The target was a DUF2188 domain-containing protein from Nonomuraea dietziae.

Target sequence: MAGQANSRDVVQRPDGSWAVTRPDGERALFTAETQAEAVKRASELLQRDGGGELRVHGTDGKVRDQRTIAPGNDPVPPKG

Starting antibody Fv, with heavy (HC) and light (LC) chains each numbered sequentially: VH: EVQLQQSGAELVRPGALVKLSCKASGFTFRNAGIHWVKQRPEQGLEWIGWIEVHTGTTIYDPRFRGKASITADTSSNTAYLQLSSLTSEDAAVYYCATGLYLGDDALAYWGQGTTLTVSA VL: DIQMTQSPSSLFASLGGKVTITCKASQDIKNELAWFQHKPGKGPRLLIHYASKLHPGIPSRFSGSGSGRDYSFSISNLEPEDIATYYCLQYLNKDTFGGGTKLEIK

Co-folded model of the target and the binder:
């Protein structure tokens, strides 16, 4: 992986739903009624994408939790 | 069973407007993103745009801005593609598609396609 | 916007053989790439997503690989039902199809 870390952000939308976004995307990847559902989906996406950082924002927009997500069971093999 | 049932073939005249429909079943339509794709034999598949169903928010390929308008009606679980100012270049098969989630654009589920013919 | 360059535009192959199709993106698409089979009169069929993950129900003779900007798709042990046009799709941003590859078997 040429030095780029994947990331997904979980943010609350004005209508109270929770969205998963990525830094360079124009659209939400999905929304859910609860933060927990959005976190679960964001984790699944990061696992598929070779791992990375999951950032969970509070209702004030600030990062409240950040996790490193490992790759899933279909490995992107690390060299060595 | 996930299904996208599209409206029947259309024969229209140049300059007219047409509205194609895509009725969804077997998944939670409100939570979905619905895509529209144009297929012409020599131009292959072209992505037109996408709608976030519950907000009505749309994103279009620049080539289709001003041509296409995508809407959705959650009361009928139906997405629509409206094409305006029709020309022979708009004659094609039009598909709706979904990956069931807003940004899951692998597009695992497709409608059967609607053939649009434009004749003078 | 992201451009996809798919090669070749057409292929001729023999039953039982193997073919390989490539797609190159104008930027890193982070494995957000799918491969589709399209036959006349039917909607496209998803074969592979996330560059290399076989969609459920798709035979293992279909495969995908690659990363960054460069992706490949292969069909081994070619069968008559594999006659079709194949497309890559990037879905990182504003979805873009490759130009397609028409596969014919002689």
């Amino acid at each position: 992986m040429a030095g780029q870390a994947n990331s997904r952000d979980v943010v609350q939308r004005p209508d109270g739903s929770w969205a998963v976004t990525r830094p360079d995307g124009e659209r939400a990847l999905f929304t859910a009624e609860t933060q927990a559902e959005a976190v679960k989906r964001a984790s699944e996406l990061l696992q598929r994408d070779g791992g990375g950082e999951l950032r969970v924002h509070g209702t004030d927009g600030k990062v409240r939790d950040q996790r490193t997500i490992a790759p899933g069971n279909d490995p992107v093999p690390p060299k060595g | 069973e996930v299904q996208l049932q599209q409206s029947g073939a259309e024969l229209v005249r140049p300059g007219a407007l047409v509205k194609l429909s895509c009725k969804a079943s077997g998944f939670t339509f409100r939570n979905a993103g619905i895509h529209w794709v144009k297929q012409r034999p020599e131009q292959g598949l072209e992505w037109i745009g996408w709608i976030e169903v519950h907000t009505g928010t749309t994103i279009y390929d620049p080539r289709f801005r001003g041509k296409a308008s995508i809407t959705a009606d959650t009361s009928s679980n139906t997405a629509y593609l409206q094409l305006s100012s029709l020309t022979s270049e708009d004659a094609a098969v039009y598909y709706c598609a979904t990956g069931l989630y807003l940004g899951d654009d692998a597009l695992a589920y497709w409608g059967q396609g609607t053939t649009l013919t434009v004749s003078a | 916007d992201i451009q996809m360059t798919q090669s070749p535009s057409s292929l001729f192959a023999s039953l039982g053989g193997k073919v390989t199709i490539t797609c190159k993106a104008s930027q890193d698409i982070k494995n957000e790439l799918a491969w589709f089979q399209h036959k006349p009169g039917k909607g496209p069929r998803l074969l592979i997503h996330y560059a290399s993950k076989l969609h459920p129900g798709i035979p293992s003779r279909f495969s995908g690989s690659g990363s960054g900007r460069d992706y490949s798709f292969s069909i081994s042990n070619l069968e008559p039902e594999d006659i079709a046009t194949y497309y890559c799709l990037q879905y990182l941003n504003k979805d873009t199809f490759g130009g397609g590859t028409k596969l014919e078997i002689k």

Every structure and outcome you will meet here was computed, not measured in an assay.

## Trial 1

Let's begin with HC H54->E, T55->F and L102->Y. H54 and T55 only grazed the target, while L102 made a backbone hydrogen bond with target L29 and rested against F30 and T31. The predicted effect was strongly negative. No reliable pose emerged, so contacts could not tell us why.

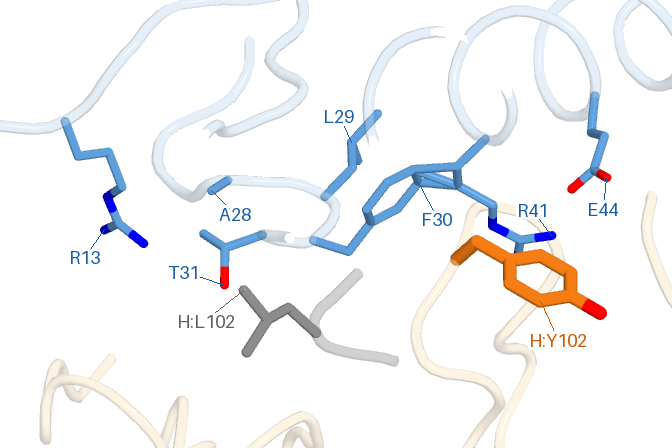
HC L102->Y overlaid on the starting pose near target L29, F30 and T31, with the old side chain gray, the new orange and the target blue. Each close-up shows one of several predicted models, with close polar atoms joined by dashes; the text follows the consensus of the predictions, so the two can differ.

## Trial 2

Again from the start came HC N31->Y, HC H54->R and LC L92->Q. N31 had no lasting contact, H54 brushed target D15, S17 and T31, and L92 leaned on target R22. This set was predicted to be helpful and became the baseline.

In a shifted pose, HC R54 and E52 hydrogen-bonded to target T31, a plausible source of the gain. LC Q92 kept a backbone bond to target R22, and HC Y31 found no steady partner.

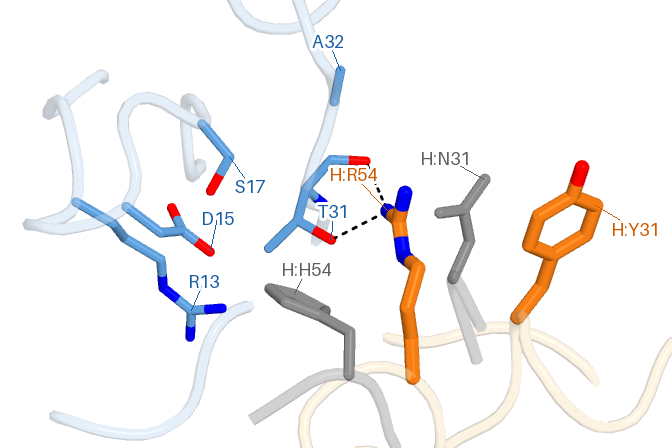
HC H54->R and N31->Y, with target R13, D15, S17 and T31.

## Trial 3

Now consider HC D105->L with LC K30->H and D95->R. Both aspartates formed salt bridges with target R27, and K30 touched target Q4 and N6. The mutations were predicted to destabilize the complex severely. There was no trustworthy pose, but removing two acids beside an arginine and adding a positive charge probably cost attraction.

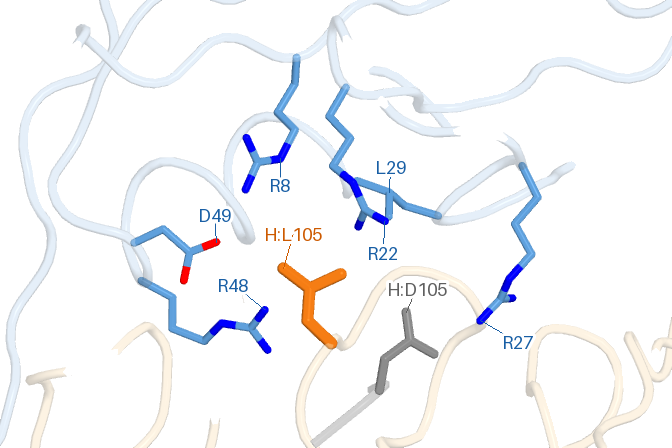
HC D105->L among target R22, R27 and R48.

## Trial 4

Next came LC K30->Y and Y50->R. K30 hydrogen-bonded to target Q4, and Y50 to target N6 and the backbone of D49. The variant was predicted to bind more tightly, and both mutations were carried forward.

Y30 lay against target A5, N6 and P23, a surface suited to a flat ring. R50 kept the backbone bond and added a salt bridge to target D49, despite nearby target R8. Either mutation could explain the gain.

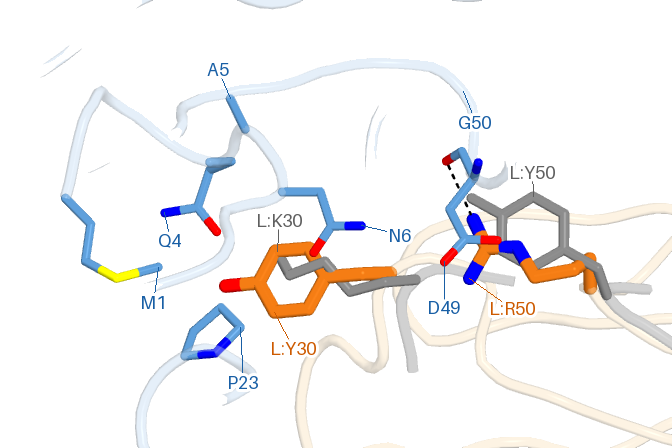
LC K30->Y and Y50->R, with target A5, N6, P23 and D49.

## Trial 5

What about restoring the original light chain with LC Y30->K, R50->Y and Q92->L? Y30 covered target A5, N6 and P23, R50 paired with target D49, and Q92 touched target R22 and P23. The reversal was expected to hurt badly.

The pose moved, and K30 reached target D24. That salt bridge apparently could not replace the ring packing and the charge pair with D49.

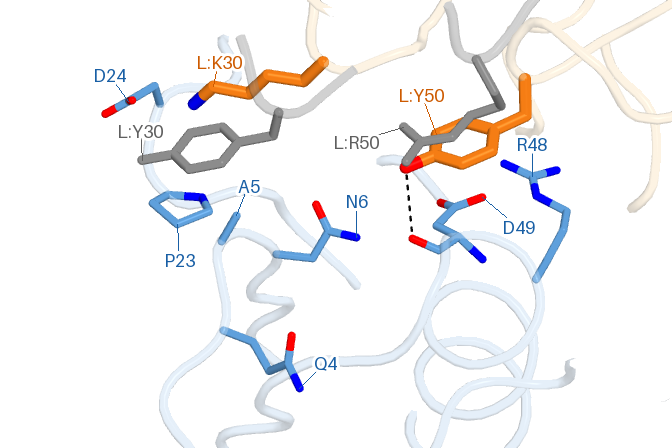
LC R50->Y and Y30->K, with target N6, P23, D24 and D49.

## Trial 6

This trial combined HC R54->E, HC L102->Y and LC Q92->L. R54 bonded to target T31, L102 sat against target L29 and F30, and Q92 met target R22 and P23. Together they were predicted to be very harmful, and no dependable pose was found. Trial 1 also had HC E54 and Y102, which cast suspicion on that pair without separating them.

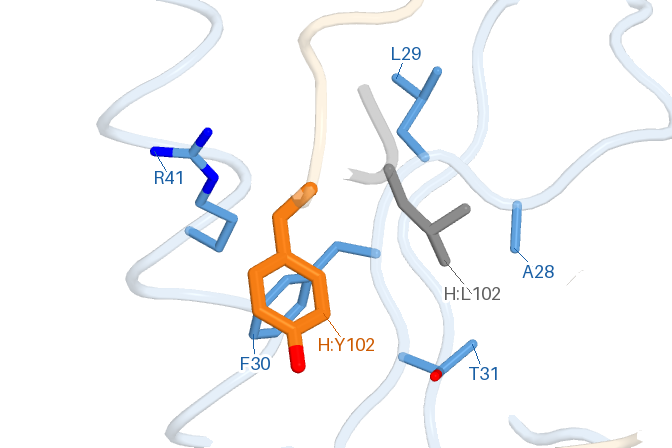
HC L102->Y beside target L29, F30 and T31.

## Trial 7

Then came HC D104->T, HC D105->S and LC N93->S. D104 paired with target R48 and D105 with target R22 and R27, while N93 hardly reached the target. The predicted effect was heavily negative. With no credible structure, we can only infer that neutral hydroxyls were poor substitutes for acids among these arginines.

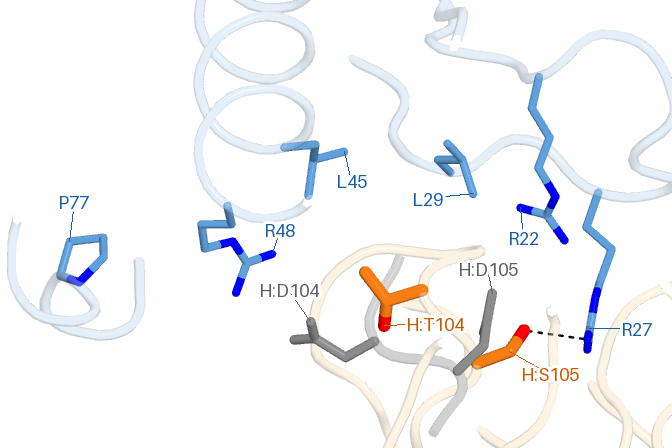
HC D105->S and D104->T, with target R22, R27 and R48.

## Trial 8

Take HC E52->D, HC G103->V and LC Y91->I. E52 formed a salt bridge with target R13, G103 skimmed the surface, and Y91's backbone bonded to target R22 and R27. This variant was predicted to bind far more weakly.

V103 did nestle against target L29, L45 and R48, but the pose shifted. The shorter D52 lost R13 and I91 lost the bond to R22, which may have outweighed the new packing.

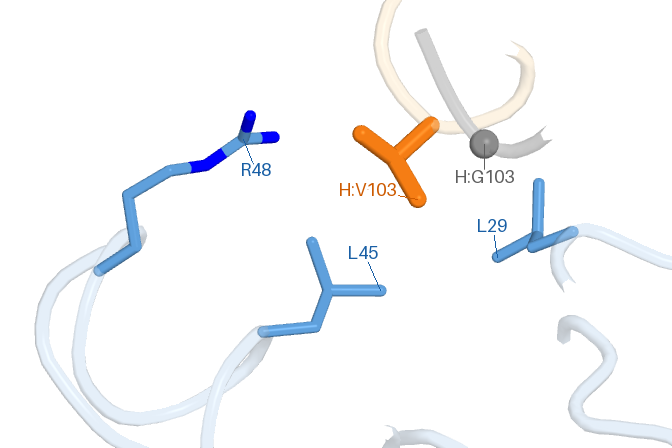
HC G103->V near target L29, L45 and R48.

## Trial 9

Here the mutations were HC G103->D with LC D28->E and E32->D. G103 and D28 made only glancing contact, while E32 paired with target R8 and R22 but sat near acidic target D49. The trio was predicted to stabilize the complex and gave us a new baseline.

D103 formed a salt bridge with target R41, packed against L29 and L45, and bonded through its backbone to L29 and R48. D32 kept target R22 without crowding D49, and E28 stayed peripheral. Better charge matching at HC 103, LC 32 or both was the likely reason.

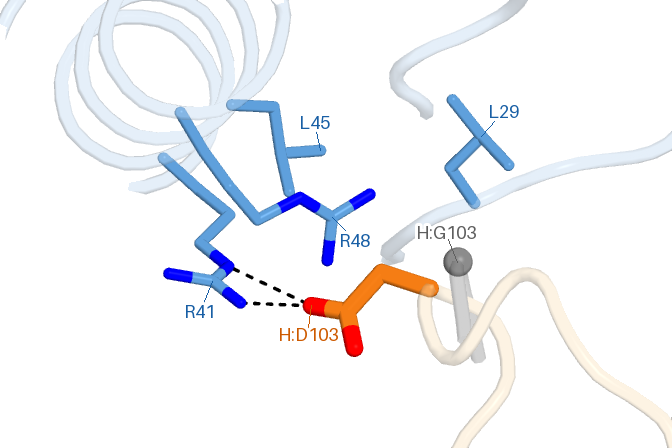
HC G103->D with target L29, R41, L45 and R48.

## Trial 10

Now picture HC D103->G with LC D32->E and R50->Y. The outgoing residues formed salt bridges with target R41, R22 and D49, respectively. These mutations were expected to hurt greatly.

In the altered pose, G103 scarcely met the target, E32 again approached target D49, and Y50 touched D49 without a complementary charge. All three could have contributed.

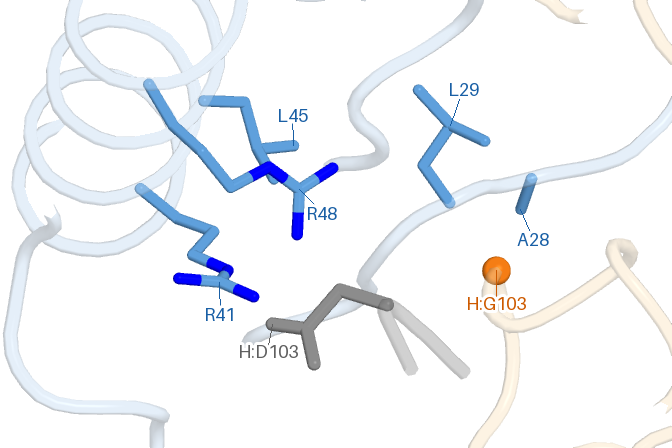
HC D103->G beside target A28, L29 and R41.

## Trial 11

Suppose only HC D103->G and LC R50->Y were made, replacing the partners of target R41 and D49. The design was predicted to bind much more weakly than the baseline.

G103 kept the backbone bond with target L29 and Y50 still rested on D49, but both salt bridges vanished and the pose moved. That suggested at least one of those charged side chains mattered.

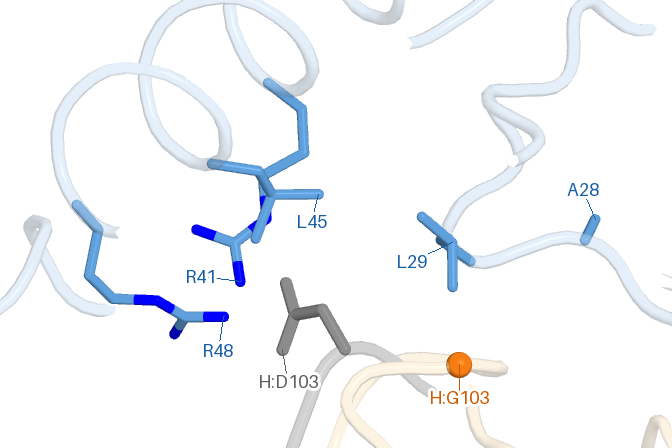
HC D103->G with target L29, R41 and R48.

## Trial 12

This trial joined HC L100->P to HC D103->G and LC R50->Y. L100 had no stable contact, whereas D103 and R50 held target R41 and D49. The combination was predicted to destabilize the complex sharply.

P100 made no steady contact either, and Y50 gained a hydrogen bond to target N6 as the pose shifted. The missing salt bridges again offered the simplest explanation.

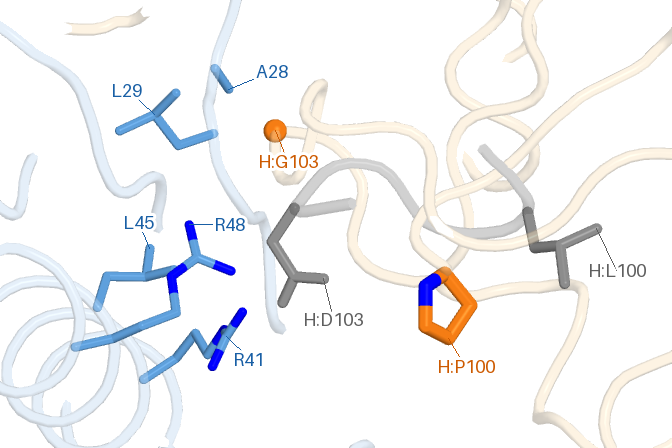
HC D103->G and L100->P, with target L29, R41 and L45.

## Trial 13

Turn to LC Y30->F and D95->K. Y30 lay across target Q4, A5, N6 and P23, and D95 paired with target R27. The pair was predicted to be highly harmful, leaving no reliable pose. Since phenylalanine kept the ring, the charge reversal beside R27 was the likelier culprit, though it was never tested alone.

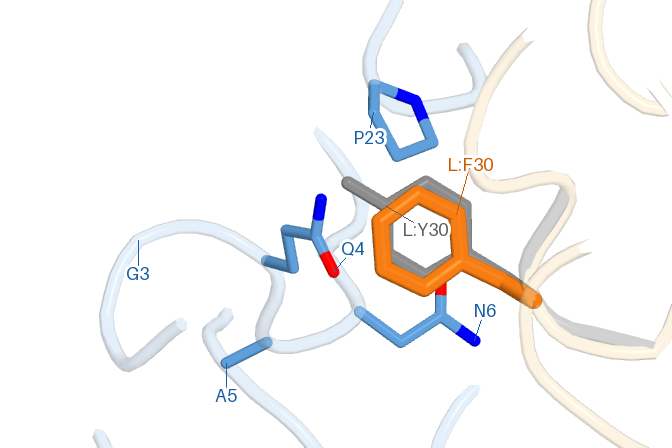
LC Y30->F overlaid on the baseline pose near target Q4, A5, N6 and P23.

## Trial 14

Next were HC R54->H, HC D105->L and LC Q92->L. R54 bonded to target T31, D105 now bridged target R22 and R48, and Q92 only brushed the surface. The predicted effect was large and negative. No convincing pose was available, but as in trials 3 and 7, losing the acid at HC 105 was a reasonable suspect.

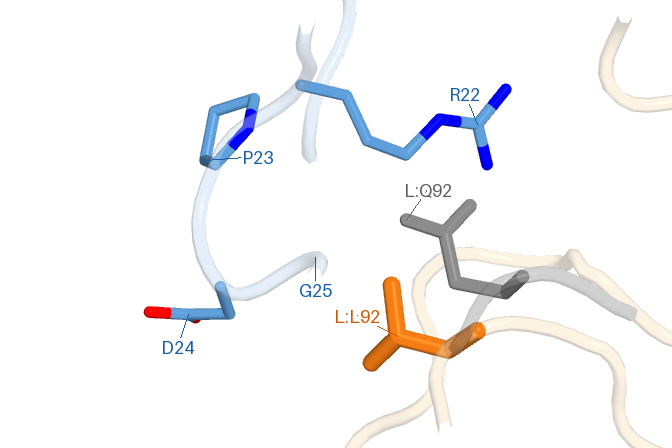
LC Q92->L near target R22, P23 and D24.

## Trial 15

Consider HC L100->P with D103->G. L100 lacked a steady partner, while D103 engaged target L29, R41, L45 and R48. The two were expected to hurt substantially.

The pose shifted, and G103 retained only the backbone bond to target L29. With LC R50 still present, this pointed toward the loss of D103, although proline might also have distorted the loop.

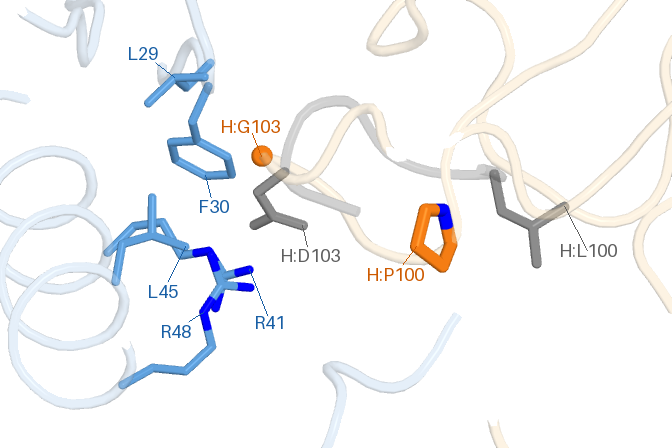
HC D103->G and L100->P, with target L29, F30 and R41.

## What the predictions favored

The best design came from trial 9. It carried HC N31->Y, H54->R and G103->D, plus LC D28->E, K30->Y, E32->D, Y50->R and L92->Q. It was predicted to bind far more tightly than the start, with moderate confidence in its interface.

Its sequence: VH: EVQLQQSGAELVRPGALVKLSCKASGFTFRYAGIHWVKQRPEQGLEWIGWIEVRTGTTIYDPRFRGKASITADTSSNTAYLQLSSLTSEDAAVYYCATGLYLDDDALAYWGQGTTLTVSA VL: DIQMTQSPSSLFASLGGKVTITCKASQEIYNDLAWFQHKPGKGPRLLIHRASKLHPGIPSRFSGSGSGRDYSFSISNLEPEDIATYYCLQYQNKDTFGGGTKLEIK

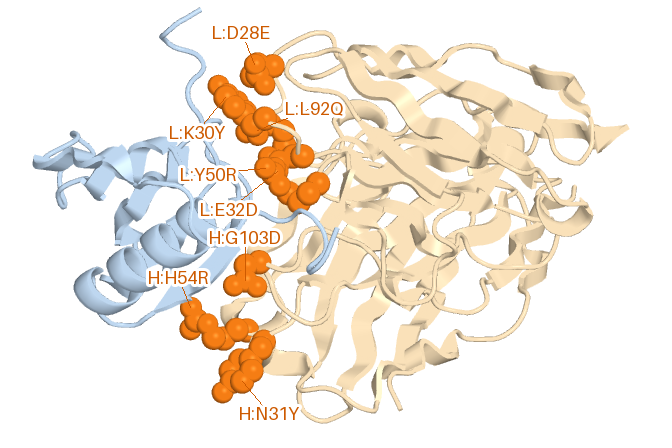
The whole final complex, with the target pale blue, the binder pale orange and the mutated side chains as orange spheres.

So what should you take home? The predictions favored acids facing this target's arginines: HC D103 at R41, HC D105 at R22 and R48, LC D32 at R22, and LC D95 at R27. Reach seemed to matter too, since glutamate at HC 52 met target R13 and aspartate did not.

Around those acids, they favored a positive LC R50 against target D49, an aromatic LC Y30 over target Q4 to N6 and P23, and a hydrogen-bonding HC R54 at target T31. Nonpolar packing came from HC W50 and I59 on target R27, and from HC L102 on target L29.

They disfavored variants that neutralized or reversed those acids, returned LC 50 to tyrosine, or combined HC E54 with Y102. Because mutations always came in groups, trust that overall pattern more than any single substitution.